Interviewer: What surface does this minibinder cover on its target, an acyl carrier protein from Eubacteriales?

The target sequence is: MVELERVQQLLAMASPKEIEEITPEKHLISDLEMDSFGLMEVVMAFEDEFGVEIPDRDLRLLDTVEDVLIYLEDKTGTQHMPARVF

The 92-residue starting binder is: SPARRARKRRLLRDMREVAERAEIAPGGGAILNEEDVDVLADYAVEELRDDFGDDTTDADVDSQVDSYGWVPNLDPASVERVKARVREKLAQ

Predicted complex (target, then binder):
């Protein structure tokens, strides 16, 4: 189960915004003012926290906080499936 | 994979250093020197081999290099140099 609160805590590491501002509809770069390097660091934190691998090519799928939630739910639910499924 | 994570961490550190010291093109993008181009190309080659092996296409090369979140902050000519270097390394 991917909890919003846990994702918010990790995203706050790379955003000048307060956790309360990190809501599902917010865009990571334009609304939360994350820089590209901070995004890469937080992605590695997601990998560690949720036990998944996030290829760099998938970063284009992570536009909003909700996109992150959907992505991580899919990855944690499909971790045992062949990579070609997604 | 610990190896993939270590590779990502090294690249991130290297590219932060590039961002701090790189000359900025008139259009606002960072200009990569030859060593930086080679570093990015090596990283891309390793990612492509992990994902596609011997089946890597030119489109896969373009997609991989374009996927980096800092690419919009790079001088477009430098991005093209990285793609060319990736193709060279894959041909070896």
């Amino acid at each position: 189960m991917v909890e919003l609160e846990r994702v918010q805590q990790l995203l706050a590491m790379a955003s000048p915004k307060e956790i309360e501002e990190i809501t599902p509809e917010k865009h990571l770069i334009s609304d939360l003012e994350m820089d590209s390097f901070g995004l890469m660091e937080v992605v590695m934190a997601f990998e560690d926290e949720f036990g998944v691998e996030i290829p760099d090519r998938d970063l284009r799928l992570l536009d909003t906080v909700e996109d992150v939630l959907i992505y991580l739910e899919d990855k944690t639910g499909t971790q045992h499936m062949p990579a070609r499924v997604f | 994979s610990p190896a993939r994570r270590a590779r990502k961490r090294r690249l991130l550190r290297d590219m932060r250093e590039v961002a701090e010291r790189a000359e900025i093109a008139p259009g606002g993008g960072a200009i990569l020197n030859e060593e930086d181009v080679d570093v990015l190309a090596d990283y891309a080659v390793e990612e492509l081999r992990d994902d596609f092996g011997d089946d890597t296409t030119d489109a896969d090369v373009d997609s991989q290099v374009d996927s980096y979140g800092w690419v919009p902050n790079l001088d477009p000519a430098s991005v093209e140099r990285v793609k060319a270097r990736v193709r060279e390394k894959l041909a070896q």

Designer: It covers a hydrophobic patch around target Phe37, Met40 and Met44, and a neighbouring, mostly acidic stretch where Asp56 sits beside the positive Arg57. All the structures and outcomes here are computed predictions, with no experimental test behind them.

Interviewer: The first round pairs L12F with S67A. What happens?

Designer: Binder Leu12, in helix 1, touches target Phe37, Met40 and Glu41, while Ser67, in helix 3, touches target Arg57. Predicted binding is essentially unchanged, so the start remains the working design. Phe12 meets target Met40 and Met44, and Ala67 meets target Asp56, perhaps an even trade of contacts.

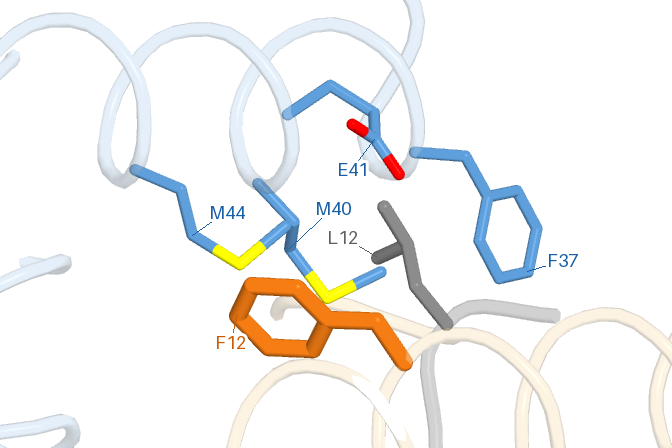
L12F is shown with the old side chain gray, the new one orange, and target Phe37, Met40, Glu41 and Met44 blue. Here and below, any dashes link polar atoms that lie close in one sampled model; the text goes by what most predictions agree on, which may be fewer bonds.

Interviewer: And L12F with P72L?

Designer: Leu12 starts with those same neighbours, and Pro72, in binder helix 3, has no lasting target contact. The pair is predicted to boost binding greatly, and both changes are kept. The binder shifts, setting Phe12 against target Ser36, Leu39, Met40 and Leu59. Leu72 stays off the target, but removing proline may let helix 3 settle differently. Neither change is tested alone.

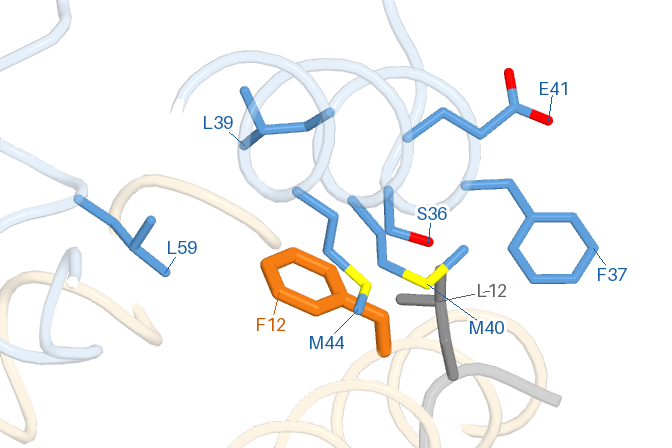
L12F is shown among target Ser36, Phe37, Leu39, Met40, Glu41, Met44 and Leu59.

Interviewer: What does D51I do?

Designer: Asp51, in binder helix 2, forms a salt bridge with target Arg57. The modelled interaction gets much weaker, so aspartate stays. Isoleucine only grazes Arg57, and losing the charge pairing is the likely cost.

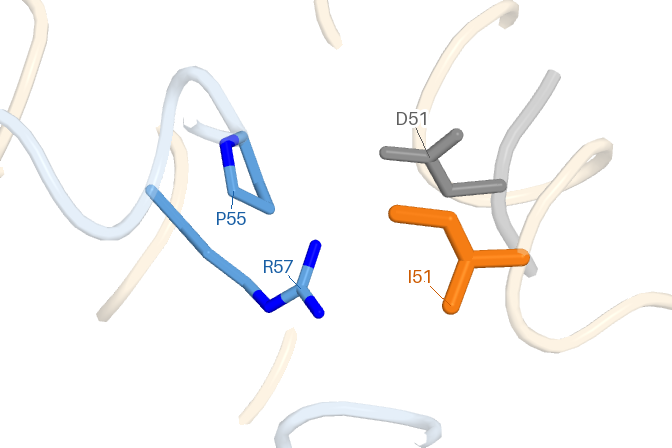
D51I is shown beside target Pro55 and Arg57.

Interviewer: How about S63Q?

Designer: Ser63, in binder helix 3, lightly brushes target Arg57 and Arg60. The change is predicted to impair binding and is dropped. Gln63 rests against Arg57, but binder Phe12 loses target Ser36 and Leu59. The longer side chain may nudge the binder out of position.

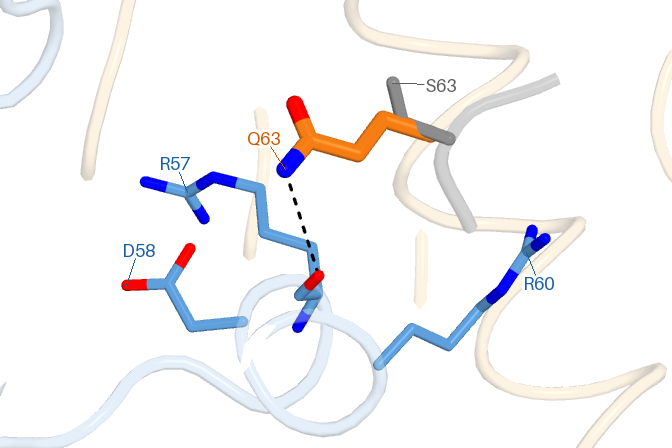
S63Q is shown near target Arg57, Asp58 and Arg60.

Interviewer: What comes of R16L, E47M and S67K together?

Designer: Binder Arg16, in helix 1, touches target Phe37. Binder Glu47, in helix 2, hydrogen-bonds to the backbone of target Asp56, and Ser67 now bonds to the target backbone at Asp56, Arg57, Leu59 and Arg60. The trio is predicted to diminish binding sharply and is discarded. No reliable binding arrangement emerges. Lysine probably cannot fit where serine does, though any of the three could be responsible.

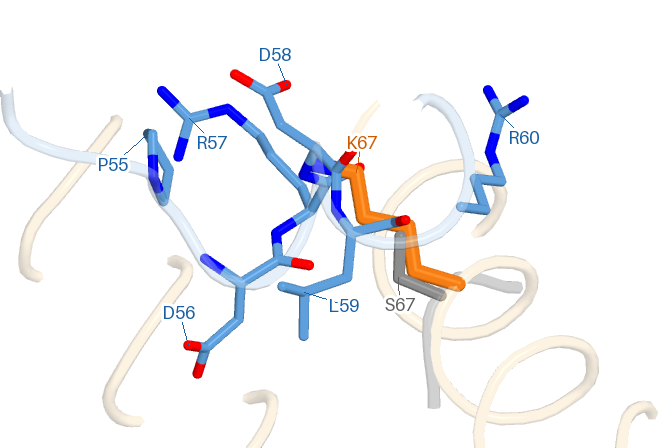
S67K, with the variant laid onto the earlier design's pose, is shown beside target Pro55 through Arg60.

Interviewer: What about S63A?

Designer: Binder Ser63 again starts at the fringe of target Arg57 and Arg60. Alanine is predicted to improve binding and joins the working design. It touches those arginines just as faintly, while binder Glu47 gains contact with target Pro55. Alanine may stabilise the helix without adding glutamine's bulk.

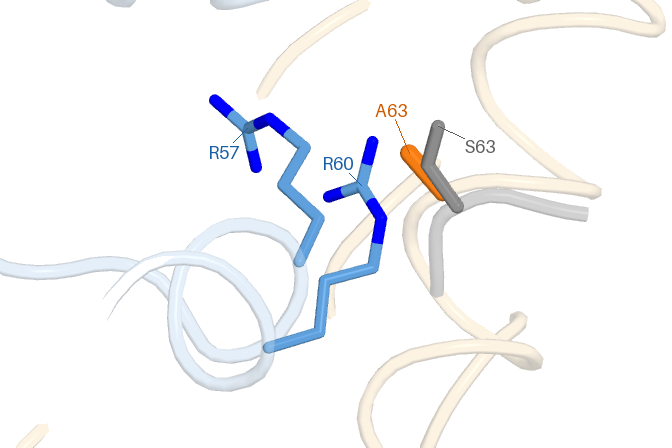
S63A is shown near target Arg57 and Arg60.

Interviewer: And L74A?

Designer: Leu74 lies in a binder loop, with no consistent target contact. The modelled interaction gets weaker, so leucine stays. Ala74 makes no contact either, yet binder Phe12 loses target Leu59. Direct contacts don't explain this; leucine may support the binder's own fold.

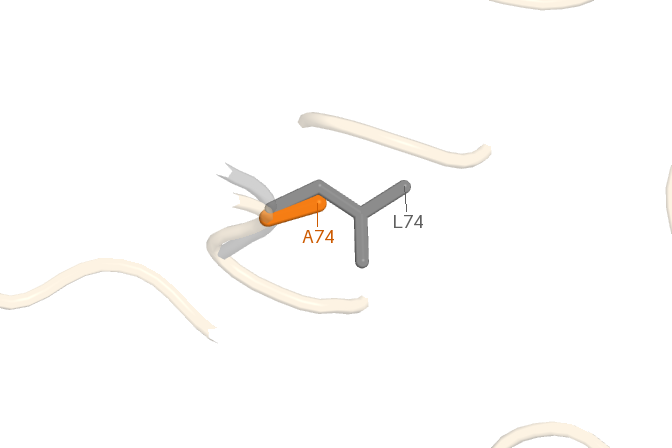
L74A is shown with the old binder laid onto the new pose and no target residue close enough to draw.

Interviewer: How do R5N and E47D fare?

Designer: Binder Arg5, in helix 1, lies against target Met44 and forms salt bridges with target Glu47 and Asp48. The binder's own Glu47 touches target Pro55 and bonds to the Asp56 backbone. The pair is predicted to impair binding severely and is dropped. Asn5 hardly reaches target Glu47, while binder Asp47 loses the backbone bond but remains near the negative Asp56. Lost charge and lost reach could both matter.

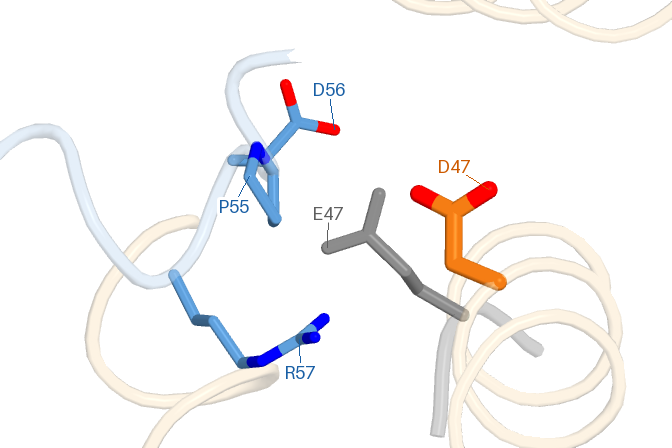
E47D is shown beside target Pro55, Asp56 and Arg57.

Interviewer: What happens with R4S, R16Y and A30R?

Designer: In binder helix 1, Arg4 pairs with target Glu53 and Arg16 touches target Phe37. Ala30 sits in a binder loop off the interface. The modelled interaction gets stronger, and all three are kept. Ser4 only skims Glu53, Arg30 has no regular target partner, and Tyr16 lies against Phe37, plausibly a favourable aromatic pairing. Binder Arg7 and Gln64 also gain polar contacts with target Asp56. This round cannot divide the credit.

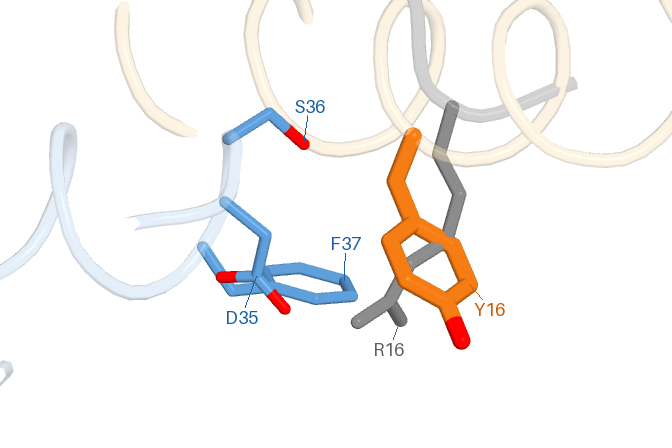
R16Y is shown near target Asp35, Ser36 and Phe37.

Interviewer: And M15Q, Y68N and W70I?

Designer: Met15, in binder helix 1, grazes target Ser36. In helix 3, Tyr68 hydrogen-bonds to target Asp56, and Trp70 nestles among target Ile29, Leu39, Leu59, Arg60, Leu62 and Asp63. The set is predicted to diminish binding greatly and is rejected. The binder cannot be placed with confidence. Losing tryptophan's broad surface is a plausible cause, but it isn't isolated.

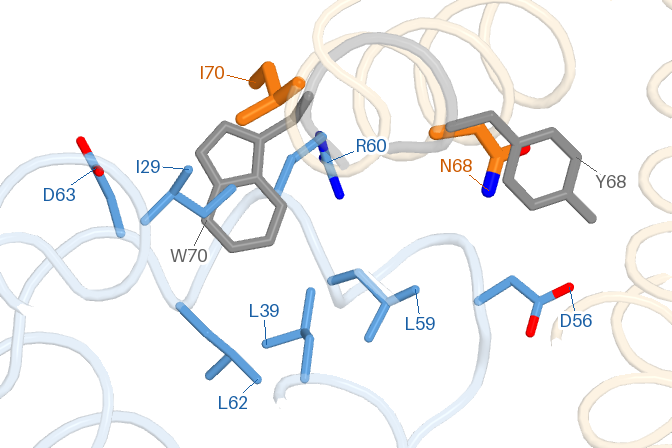
W70I and Y68N, with the variant laid onto the earlier design's pose, are shown with target residues including Ile29, Leu39, Asp56 and Leu59.

Interviewer: What about Y16R with Q64E?

Designer: Binder Tyr16 touches target Phe37, and Gln64, in helix 3, hydrogen-bonds to target Asp56 and leans on Arg57. The modelled interaction gets much weaker, so neither is kept. Arg16 still touches Phe37. Glu64 gains a salt bridge with Arg57 but brings negative charge beside Asp56, which loses its bridge to binder Arg7. Repulsion and the missing aromatic ring may both contribute.

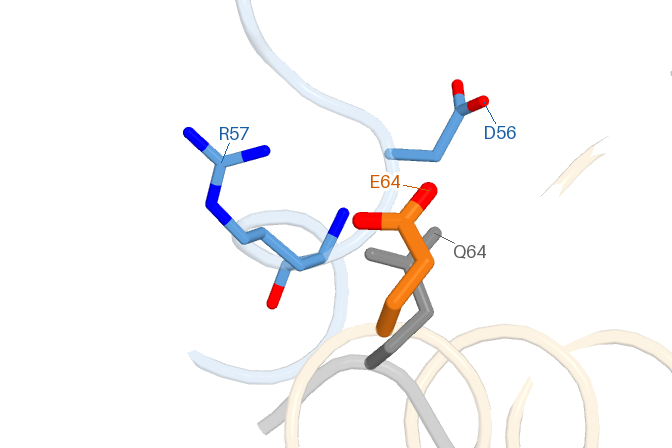
Q64E is shown beside target Asp56 and Arg57.

Interviewer: What do E47N, Q64M and V71N do?

Designer: Binder Glu47 and Gln64 both engage target Asp56 and Arg57, while Val71, in helix 3, touches target Leu39 and Leu59. The combination is predicted to impair binding heavily and is set aside. Its placement is too uncertain to give contacts. It may mismatch both surfaces, removing polar partners from the charged one and offering an amide to the leucines.

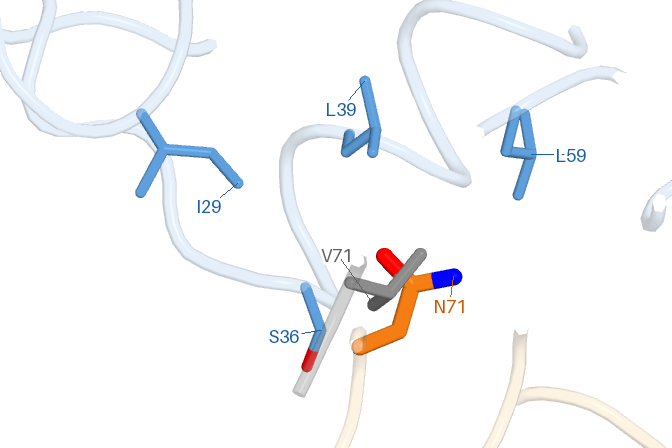
V71N is shown near target Ile29, Ser36, Leu39 and Leu59.

Interviewer: And Y16R with S67A?

Designer: Binder Tyr16 rests on target Phe37, and Ser67 bonds to the target backbone around Arg57. The pair is predicted to diminish binding and is dropped. The binder shifts; Arg16 keeps Phe37, but Ala67 scarcely reaches target Asp56 and Arg57. The missing hydroxyl may matter more than in the first round, when Ser67 had not formed those bonds, although Y16R could share the blame.

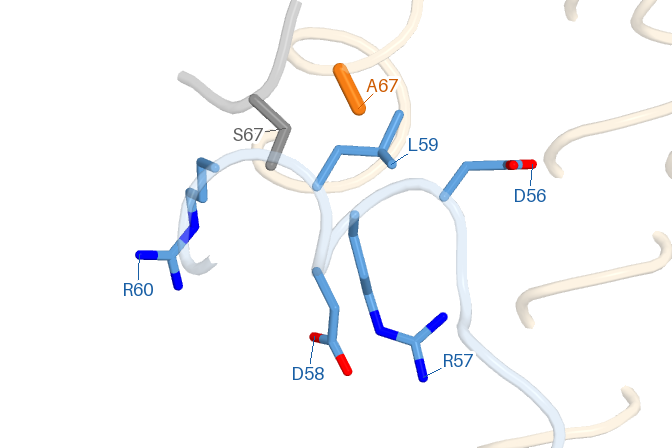
S67A is shown beside target Asp56 through Arg60.

Interviewer: How do F12L, Y16R and Q64E behave together?

Designer: Binder Phe12 touches target Ser36, Leu39, Met40 and Leu59, with Tyr16 on target Phe37 and Gln64 bonded to target Asp56. The modelled interaction gets weaker, and the working design stands. Leu12 moves to target Phe37, Met40, Glu41 and Met44, Arg16 bridges to target Glu41, and Glu64 again sits between target Asp56 and Arg57. Helix 1 regains contacts resembling the start, which may explain why the loss is smaller than with just Y16R and Q64E.

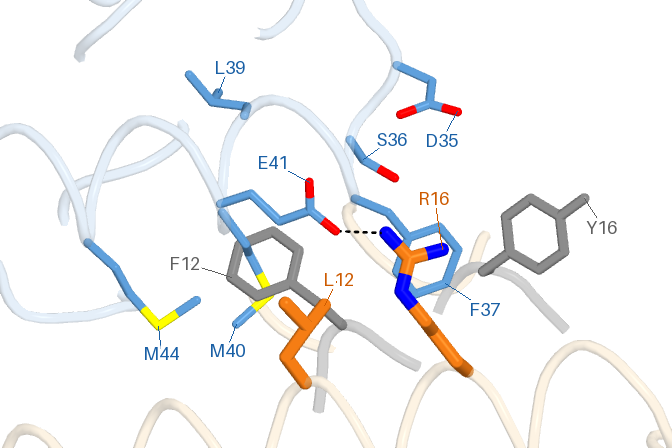
F12L and Y16R are shown with target residues including Phe37, Leu39, Met40, Glu41 and Met44.

Interviewer: What does Q64E do alone?

Designer: It replaces the binder amide that hydrogen-bonds to target Asp56. This is predicted to impair binding, so glutamine stays. Glu64 still touches target Arg57, but its charge lies near Asp56, and binder Arg7 loses its bridge there. Repulsion is the likely reason. The larger loss when only Y16R accompanies it suggests that Tyr16 helps, at least in that setting.

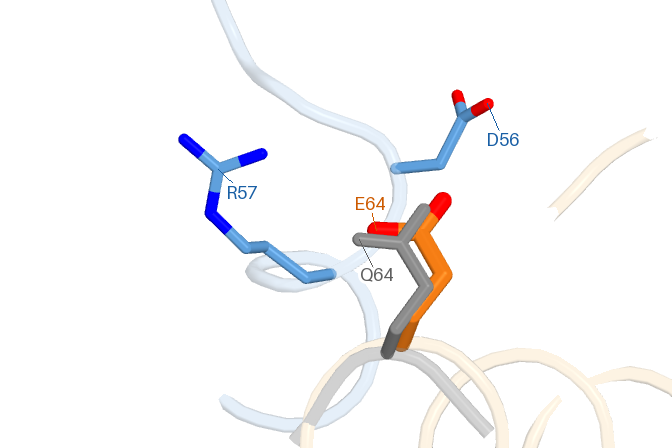
Q64E is shown with target Asp56 and Arg57.

Interviewer: And R7M, E47F and A63L?

Designer: Binder Arg7, in helix 1, bridges to target Asp56. Binder Glu47 bonds to that residue's backbone and bridges to target Arg57, while Ala63 brushes target Arg57 and Arg60. The modelled interaction gets far weaker, and none is kept. Met7 loses touch with the target, Phe47 merely rests on Asp56, and Leu63 gains nothing. Hydrophobic side chains probably cannot replace the charge pairs.

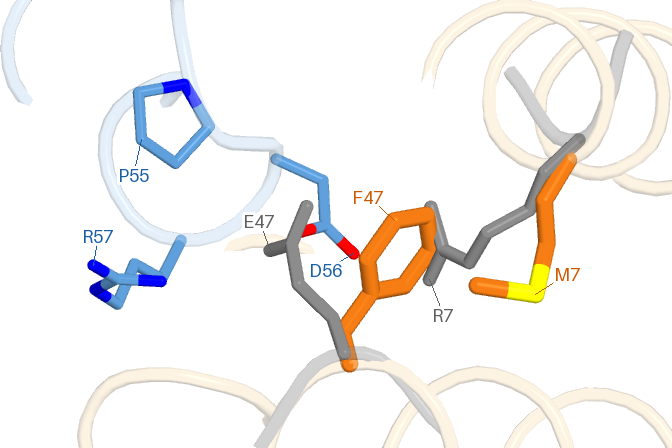
E47F and R7M are shown near target Pro55, Asp56 and Arg57.

Interviewer: What about E47W with D51P?

Designer: Binder Glu47 and Asp51 both form salt bridges with target Arg57. The pair is predicted to diminish binding strongly and is discarded. Trp47 touches only target Pro55, and Pro51 has no stable contact. Losing both bridges likely hurts, and proline may also distort helix 2.

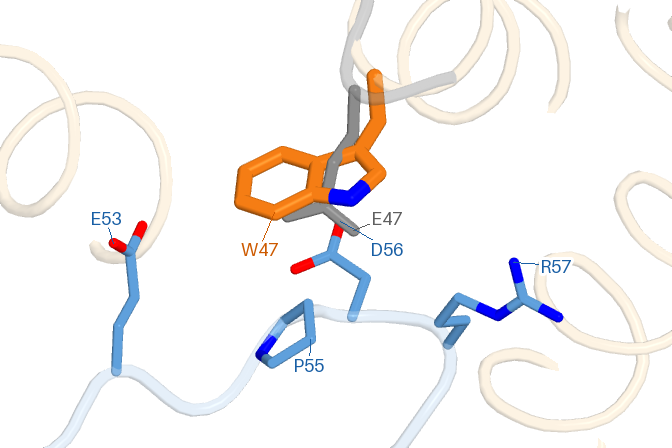
E47W is shown near target Glu53, Pro55, Asp56 and Arg57.

Interviewer: And S4A with F52W?

Designer: Binder Ser4 skims target Glu53, and Phe52, in helix 2, lies against target Arg57. The modelled interaction gets weaker, so neither is adopted. Ala4 makes no lasting contact. Trp52 still meets Arg57, but that arginine loses its bridge to binder Glu47 and its packing against binder Asp51. The larger ring may crowd its neighbours, though S4A cannot be excluded.

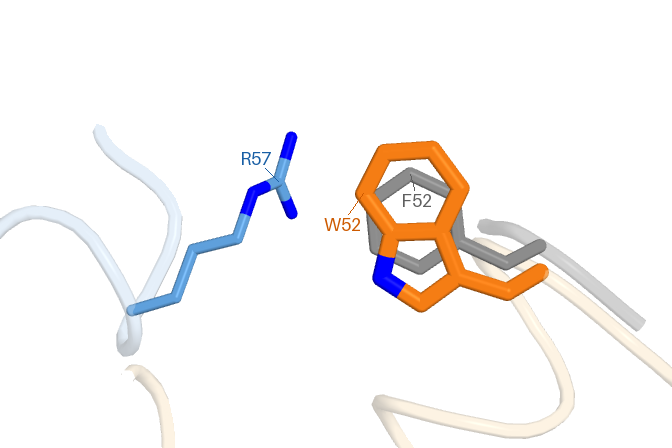
F52W is shown beside target Arg57.

Interviewer: Which design comes out best overall?

Designer: The one carrying R4S, L12F, R16Y, A30R, S63A and P72L. It is predicted to bind far better than the start, with a confidently modelled interface.

Its sequence is: SPASRARKRRLFRDMYEVAERAEIAPGGGRILNEEDVDVLADYAVEELRDDFGDDTTDADVDAQVDSYGWVLNLDPASVERVKARVREKLAQ

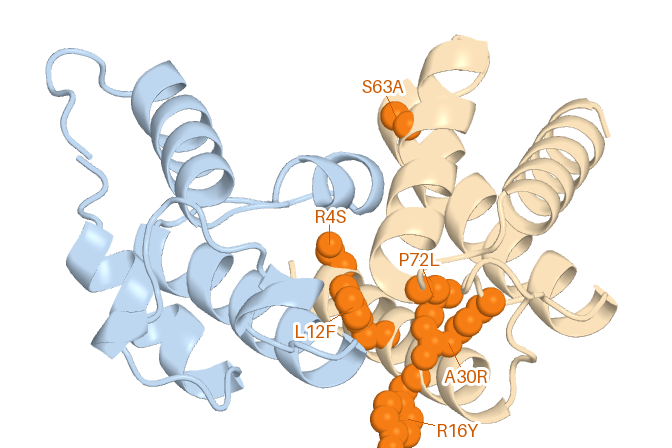
The whole final complex is shown with the target pale blue, the binder pale orange, and side chains that differ from the start as orange spheres.

Interviewer: So what does this target want from a binder?

Designer: The predictions favour aromatic and hydrophobic cover on one side: binder Phe12, Trp70 and Val71 around target Leu39 and Leu59, and Tyr16 on target Phe37. Binder Arg5 and Lys8 lie across target Met44 and pair with nearby target acids. The evidence for these comes from contacts and combined changes.

On the other side, they favour closely matched polar partners. Target Arg57 takes the acids of binder Glu47 and Asp51, with Phe52 alongside. Target Asp56 takes a positive charge or hydrogen bonds from binder Arg7, Gln64 and Tyr68, and the nearby backbone takes the small hydroxyl of binder Ser67.

Single changes give the clearest guidance, favouring binder Asp51 over isoleucine, neutral Gln64 over glutamate, small Ala63 over serine or glutamine, and Leu74 over alanine even off the interface. More tentatively, the predictions argue against replacing binder Glu47 or Ser67, or adding bulk around target Arg57.